# Shaping a nanobody's interface with Tenascin-R

The target is a fibronectin type-III domain of human Tenascin-R: APKNLRVGSRTATSLDLEWDNSEAEVQEYKVVYSTLAGEQYHEVLVPRGIGPTTRATLTDLVPGTEYGVGISAVMNSQQSVPATMNARTELD

The starting nanobody, numbered sequentially like the target, is: QLQLVESGGGLVQAGGSMRLSCAASGTIVLFVMGWHRQAPGKQRELVAKIYRTTTSYDDSVKGRFTISRDNTKNTVYLQMNSLKVEDTAVYYCAAAFLSDDGWDYWGQGTQVTVSS

Structure prediction before any mutation:
Amino acid sequence: APKNLRVGSRTATSLDLEWDNSEAEVQEYKVVYSTLAGEQYHEVLVPRGIGPTTRATLTDLVPGTEYGVGISAVMNSQQSVPATMNARTELD
Amino acid sequence: QLQLVESGGGLVQAGGSMRLSCAASGTIVLFVMGWHRQAPGKQRELVAKIYRTTTSYDDSVKGRFTISRDNTKNTVYLQMNSLKVEDTAVYYCAAAFLSDDGWDYWGQGTQVTVSS
């Protein structure tokens, strides 16, 4: 599973996520997110970043809204257990 | 790893009500959450599940049981009304992540006993 999942900068409509890379064999991550009500579910694949961490920016988010975020490492078409967190966008 | 801990079980008379709780160690909004039960000598069966805004129930409990969740408290509930002796079982909370055919995490279970 990805480790040290954290939010960097955020705006009213975006969240910058960063996490430590998993084993070298991991080539990509699956990032899923939705509002806490389970609405506006989204799924994106993010390629492994160069260096020790991988980043992703979630865009087109609703201001002042808390989202649940899950990130799984994808390896040989298999997914790891996810790292999860809640994060809230800024107010407009 | 997501850990699930059930509570609220015990002894109740037929016709009574009971509310089970399942506390999760992390964020549950992205999971399918479910309650299963296993009666003595029977296979474990899915009783109720909730995913996003959608719920579904086994026919034997529809109208009597209600699954709900509080994603801010990472807790899932099972409200059981009009309990029958045949509802006697160990009840398990379970969670599935991005899976359409398997439950990835399970609690230890809580005993519900319905007396006549």
């Amino acid at each position: 599973a990805p480790k040290n999942l954290r939010v960097g900068s955020r705006t009213a409509t975006s969240l910058d996520l960063e996490w430590d890379n998993s084993e070298a064999e991991v080539q990509e991550y699956k990032v899923v997110y939705s509002t806490l009500a389970g609405e506006q579910y989204h799924e994106v694949l993010v390629p492994r970043g160069i260096g020790p961490t991988t980043r992703a920016t979630l865009t087109d988010l609703v201001p002042g809204t808390e989202y649940g975020v899950g990130i799984s490492a994808v390896m040989n078409s298999q997914q790891s257990v996810p790292a999860t967190m809640n994060a809230r966008t800024e107010l407009d | 790893q997501l850990q699930l801990v059930e509570s609220g079980g015990g002894l109740v008379q037929a016709g009574g009500s009971m509310r089970l709780s399942c506390a999760a160690s992390g964020t549950i909004v992205l999971f399918v959450m479910g309650w299963h039960r296993q009666a003595p000598g029977k296979q474990r069966e899915l009783v109720a599940k909730i995913y996003r805004t959608t719920t579904s129930y086994d026919d034997s409990v529809k109208g009597r049981f209600t699954i709900s969740r509080d994603n801010t408290k990472n807790t899932v509930y099972l409200q059981m009304n009009s309990l029958k002796v045949e509802d006697t079982a160990v009840y398990y909370c379970a969670a599935a992540f991005l899976s359409d055919d398997g439950w990835d995490y399970w609690g230890q279970g809580t005993q519900v006993t319905v007396s006549s």

All structures and binding effects here are computed predictions, not experimental measurements.

## The CDR loops against the target's strands

The first candidate changes binder V to A at position 29, T to G at 53 and F to Y at 97. V29 rests on target L36, T53 has no lasting contact, and F97 meets target V32 and P82. Together, the substitutions are predicted to stabilize the complex greatly, and this becomes the running best.

A29 keeps target L36, G53 grazes target A37, and Y97 keeps target P82. Binder T27 gains target T84 and M85, binder R52 hydrogen-bonds to the target's G38 backbone, and binder L30 leaves target Y41. The benefit may come from the loops settling differently, but no single substitution can be credited.

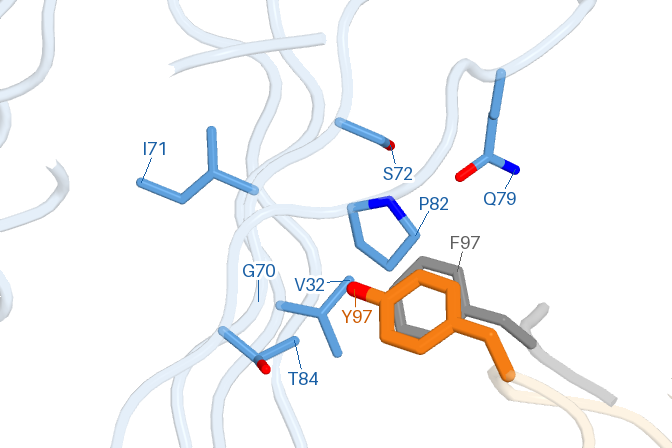
F (gray) to Y (orange) at position 97, with target residues including V32, G70 and P82 in blue. Only one of the repeated predictions is pictured each time, with dashes for its possible hydrogen bonds; the description keeps to bonds found in a majority of the models.

Next comes T to L at position 27, where threonine touches target T84 and M85 and hydrogen-bonds to N86. The predicted effect is strongly unfavorable for binding, so T27 stays. No reliable bound arrangement emerges. Leucine is larger and lacks a hydroxyl, which suggests that this site needs a small hydrogen-bonding side chain.

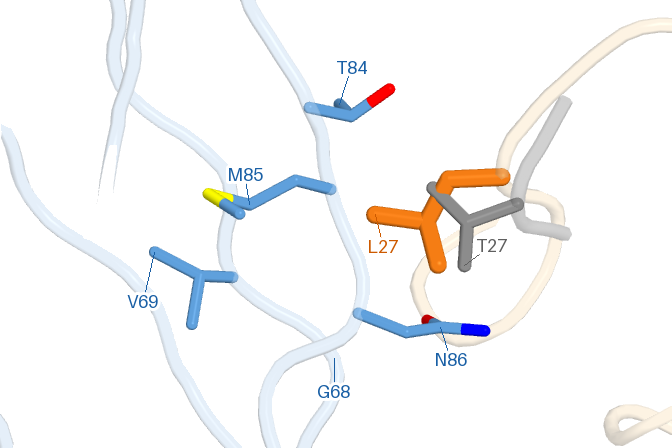
T to L at position 27, overlaid on the earlier pose near target T84, M85 and N86.

Another candidate combines L to V at position 30, R to K at 52 and Y to N at 97. L30 lies against target V32, G68 and V69, R52 against target G38 and Y41, and Y97 against target P82. Introducing these sharply lowers predicted affinity, and the running best stands. The binder cannot be placed with confidence. Shorter side chains at 30 and 97 may cover the target's nonpolar surface poorly.

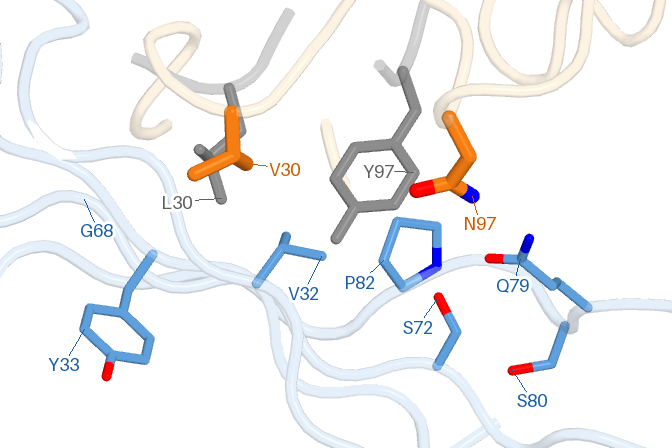
L to V at position 30 and Y to N at 97, near target V32, G68 and P82.

Now take L to G at position 30, Y to R at 51 and Y to R at 97. L30 occupies the patch around target V32, Y51 brushes target Y41, and Y97 covers target P82. The modelled complex is greatly destabilized, and nothing carries forward. Its geometry is uncertain, but removing a hydrophobic side chain while adding positive charges plausibly suits this largely nonpolar surface badly.

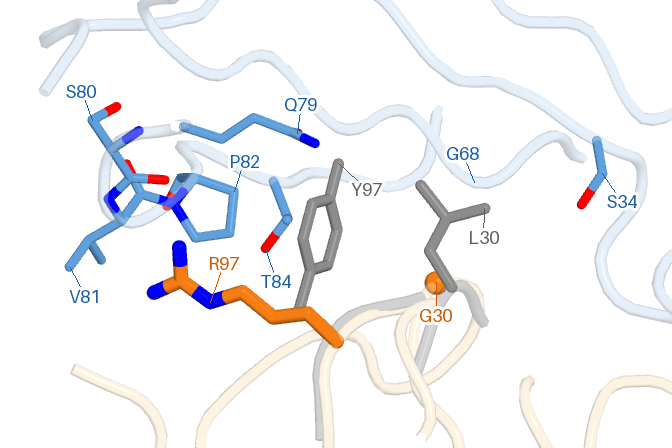
L to G at position 30 and Y to R at 97, overlaid on the earlier pose near target S34, G68 and P82.

The next candidate has T to L at position 27, F to Q at 31 and R to F at 52. T27 hydrogen-bonds to target N86, F31 leans on target T84, and R52 bonds to the target's G38 backbone. The computed effect on binding is highly unfavorable, and the set is dropped. There is no dependable pose. L27 was damaging alone and could suffice here, so we learn little about the other substitutions.

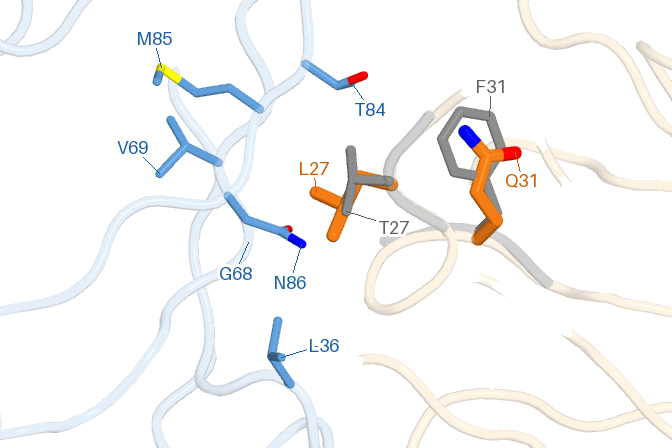
T to L at position 27 and F to Q at 31, overlaid on the earlier pose near target T84, M85 and N86.

## The aromatic residues beside target V81 and P82

Consider Y to F at both positions 51 and 105, whose tyrosines only skim target Y41 and V81, respectively. Introducing the pair lowers predicted affinity, so both tyrosines stay. F51 has no persistent contact, although F105 settles on target V81 and binder L98 gains target Y41. One or both hydroxyls may matter, but the contacts do not show why.

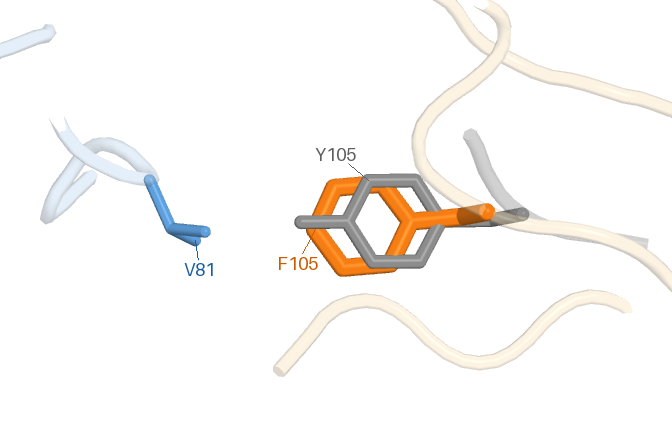
Y to F at position 105, beside target V81.

Y to W at position 97 enlarges the ring that rests on target P82. This is predicted to destabilize the complex, and Y97 is retained. Tryptophan reaches target V32, G70 and T84 as well as P82, while binder L30 regains target Y41. Wider contact need not mean a better fit: the bulkier ring may sit less comfortably against the strands.

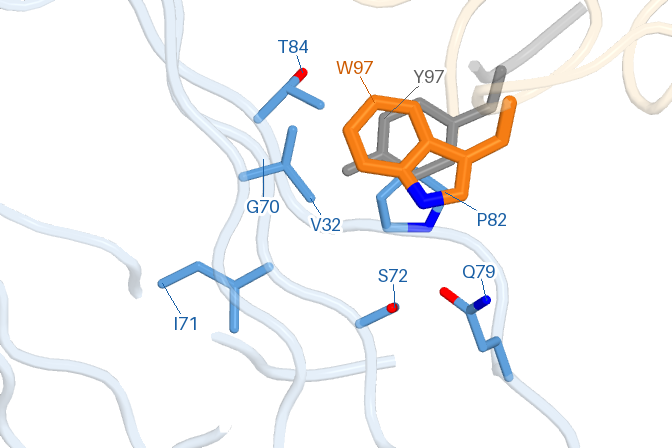
Y to W at position 97, among target V32, G70, P82 and T84.

## The target's L36 to Y41 loop and neighboring strands

This candidate pairs L to V at position 30 with G to S at 53. L30 contacts target V32, G68 and V69, while G53 just reaches target A37. The expected effect is very unfavorable for binding, and the running best is unchanged. No trustworthy pose is found. Valine at 30 again accompanies a large loss, perhaps because it is too short, though it is not tested alone.

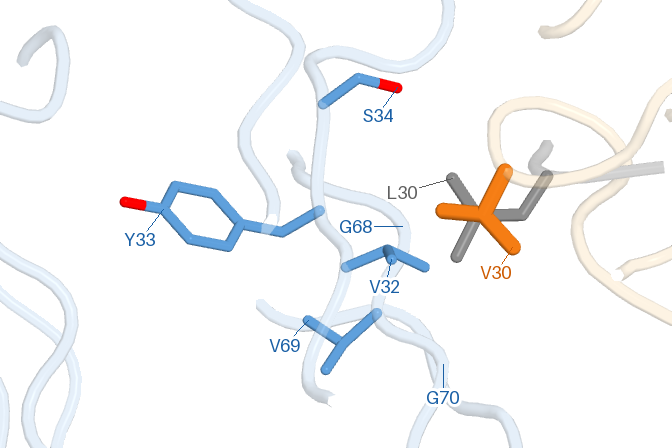
L to V at position 30, near target V32, G68 and V69.

Next are Y to L at position 51, R to S at 52 and L to N at 98. Y51 grazes target Y41, R52 engages target G38 and Y41, and L98 touches target V32. Introducing them greatly reduces computed affinity, and none is kept. The binding geometry is unresolved. Serine may fall short of the target loop, and polar asparagine may be a poor partner for valine.

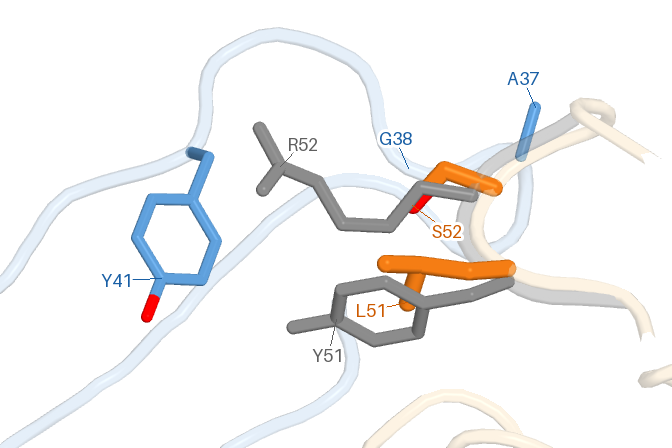
R to S at position 52 and Y to L at 51, overlaid on the earlier pose near target A37, G38 and Y41.

Another candidate makes A to I at position 29, F to L at 31 and Y to F at 97, where the old residues meet target L36, T84 and P82, respectively. The prediction is a much less stable complex, so the running best holds. No clear pose results. Since the starting design accommodates F97, suspicion falls more on the bulk of I29 or the missing ring at 31.

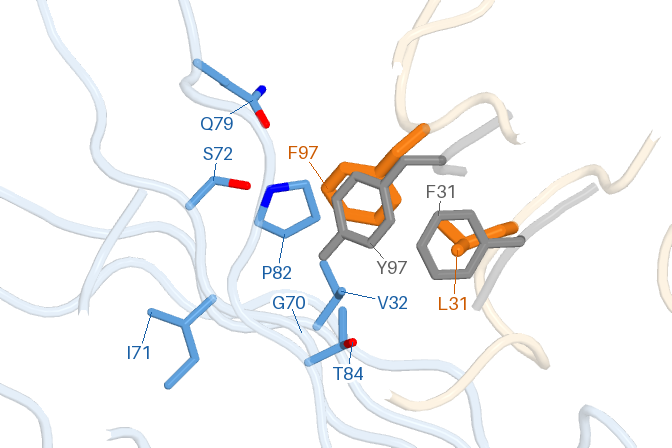
Y to F at position 97 and F to L at 31, near target V32, P82 and T84.

## The target's V81 to N86 segment

Y to K at position 105 replaces a ring in light contact with target V81. The modelled effect on binding is strongly unfavorable, and Y105 stays. The binder has no reliable placement, a loss that so faint a contact does not explain. The ring may support the shape of CDR3 in a way flexible, charged lysine cannot.

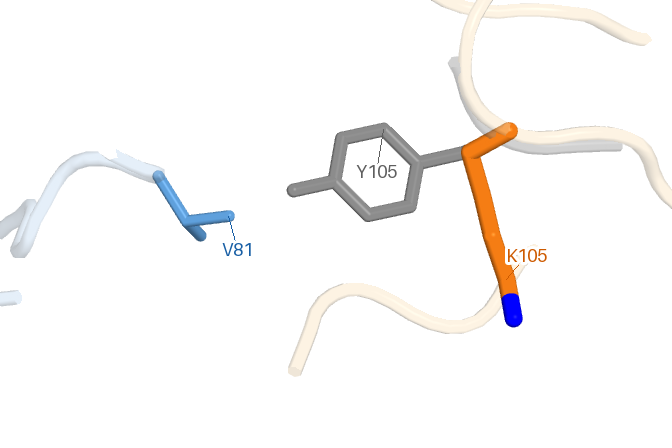
Y to K at position 105, overlaid on the earlier pose beside target V81.

Now combine T to Q at position 27 with Y to I at 105. T27 sits against target T84, M85 and N86, and Y105 brushes target V81. Introducing both cuts predicted affinity steeply, and neither is adopted. The pose is again uncertain. Glutamine can hydrogen-bond but may be too long for threonine's site, and losing the ring at 105 could also contribute.

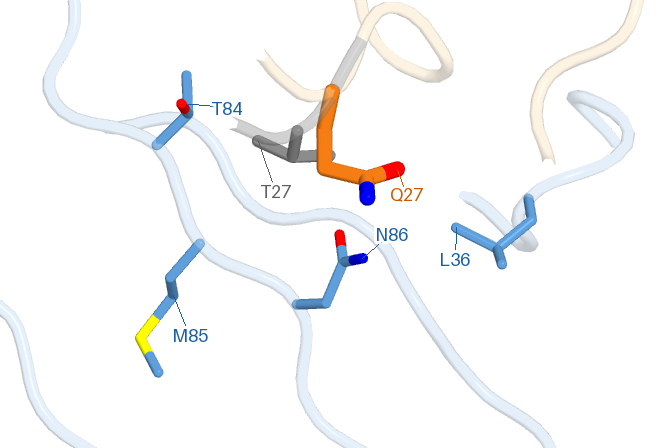
T to Q at position 27, near target L36, T84, M85 and N86.

## The surface between target Y41 and P82

The next substitutions are L to I at position 30, R to N at 52 and Y to R at 97. L30 touches target V32, G68 and V69, R52 target G38 and Y41, and Y97 target P82. They are predicted to destabilize the complex severely and are set aside. Without a credible pose, altered branching at 30, shorter reach at 52 and charge at 97 all remain possible causes.

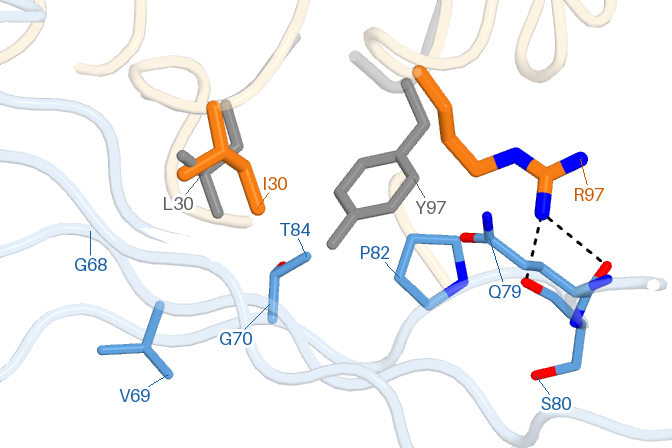
L to I at position 30 and Y to R at 97, near target G68, V69 and P82.

A to V at position 29 restores the starting residue where alanine touches target L36. The predicted effect is favorable for binding, making this the running best.

V29 keeps target L36 and hydrogen-bonds through its backbone to target Y41, against which binder L30, Y51 and L98 now also rest. Binder L30 gives up target G68, and binder R52 loses target G38, including the hydrogen bond. Valine probably fills the space better and seats the loops around target Y41. A substitution inherited from a successful group can thus be worth reversing.

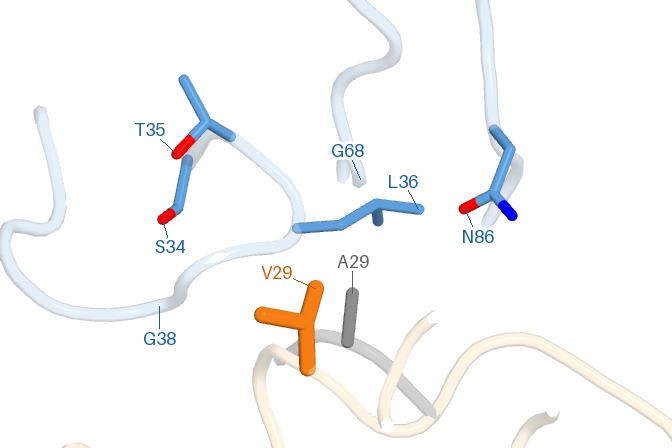
A to V at position 29, near target S34, T35 and L36.

The following candidate has Y to H at position 97 and D to S at 101. Y97 now touches target G70 and P82, while D101 has no regular partner on the target. Introducing these decreases modelled affinity, and the running best remains. H97 hydrogen-bonds to the target's Q79 backbone and lies along S80, V81 and P82. Despite other added contacts, binder Y51 and L98 lose target Y41, and L98 also loses target V32. That nonpolar packing may be worth more than the new bond.

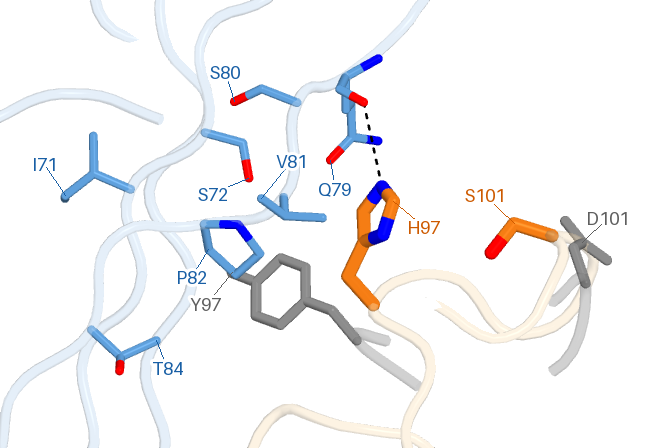
Y to H at position 97 and D to S at 101, with target Q79, S80, V81 and P82.

## CDR2, CDR3 and the target's flanking loops

Take R to K at position 52 with T to P at 55. R52 rests on target Y41, and T55 makes no sustained contact. The pair is predicted to stabilize the complex and joins the running best. K52 touches target G38 as well as Y41, while P55 still has no stable contact. Lysine may fit this loop better, or proline may stiffen CDR2; their contributions cannot be separated.

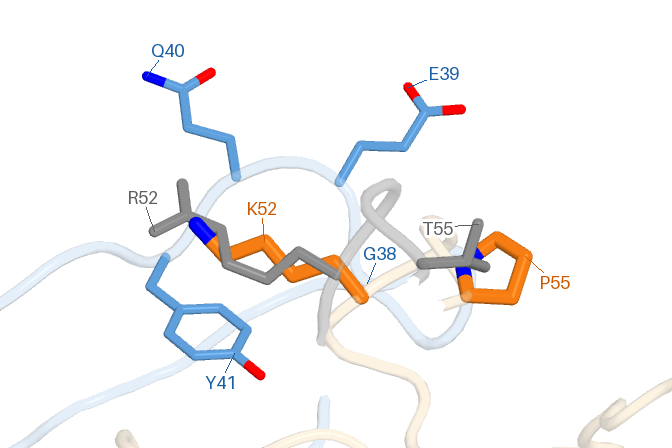
R to K at position 52 and T to P at 55, with target G38, E39, Q40 and Y41.

A to L at position 96 and D to G at 100 alter residues with no consistent target contact. The computed effect is very unfavorable for binding, and the candidate is discarded.

L96 gains no lasting contact, G100 skims target Q79, and binder S99 hydrogen-bonds to target K30 and Q79. However, binder V29 loses its bond to target Y41, K52 loses its packing there, and Y97 loses a hydrogen bond to the target's G70 backbone. Bulky leucine may reshape CDR3 and shift the binder.

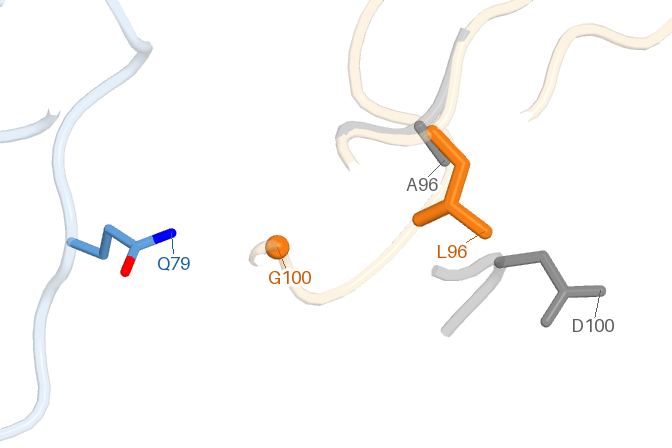
D to G at position 100 and A to L at 96, with target Q79 and the old binder overlaid on the new pose.

Another candidate combines binder V to T at position 32, G to S at 53 and D to G at 100. None of the old residues steadily touches the target. Introducing them raises predicted affinity, and all are carried forward.

S53 hydrogen-bonds to target E39, binder K52 also reaches E39, and framework T72 meets target L36, although Y97 loses its bond to target G70. A hydroxyl and a lysine beside acidic glutamate plausibly explain the gain, but no substitution is isolated. Since S53 and G100 are tolerated here, their earlier partners, V30 and L96, look more responsible for those losses.

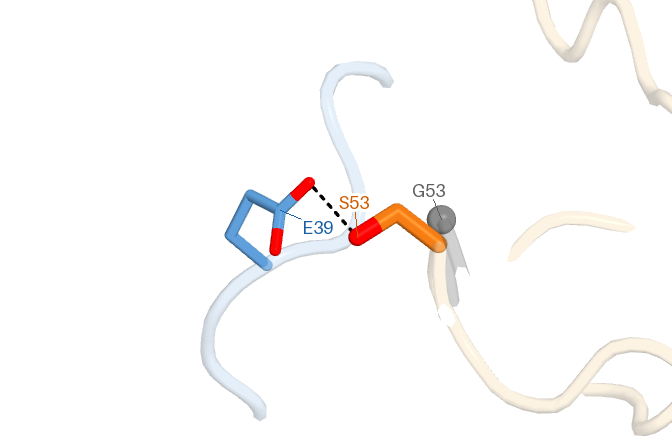
G to S at position 53, beside target E39.

## The whole interface

This running best is the best design overall, with predicted binding far better than the start: QLQLVESGGGLVQAGGSMRLSCAASGTIVLFTMGWHRQAPGKQRELVAKIYKSTPSYDDSVKGRFTISRDNTKNTVYLQMNSLKVEDTAVYYCAAAYLSGDGWDYWGQGTQVTVSS

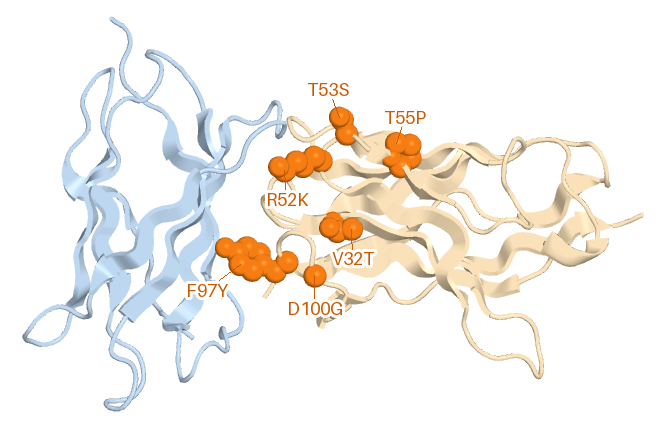
The final complex, with the target pale blue, the binder pale orange and side chains that differ from the start as orange spheres.

The predictions favor a CDR1 that retains its starting contact residues: small, polar T27 bonded to target N86, V29 against target L36, L30 on target V32, Y41 and V69, and aromatic F31 on target T84. Single substitutions support the choices at 27 and 29, while the evidence at 30 and 31 comes from combinations.

In CDR2, they favor a long, positive side chain at 52 and a small hydrogen-bond donor at 53, facing target G38 to Y41. In CDR3, they favor tyrosine over tryptophan at 97 against target P82, hydrophobic L98 on target V32 and Y41, and tyrosine at 105 despite its scant contact. Framework N71 and T72 complete the interface at target L36, with N71 bonding to its backbone.

The predictions argue against longer side chains at 27, shortening or rebranching L30, bulk at 96, and positive charge at 97 or 105. They also disfavor new contacts made at the expense of the packing around target Y41.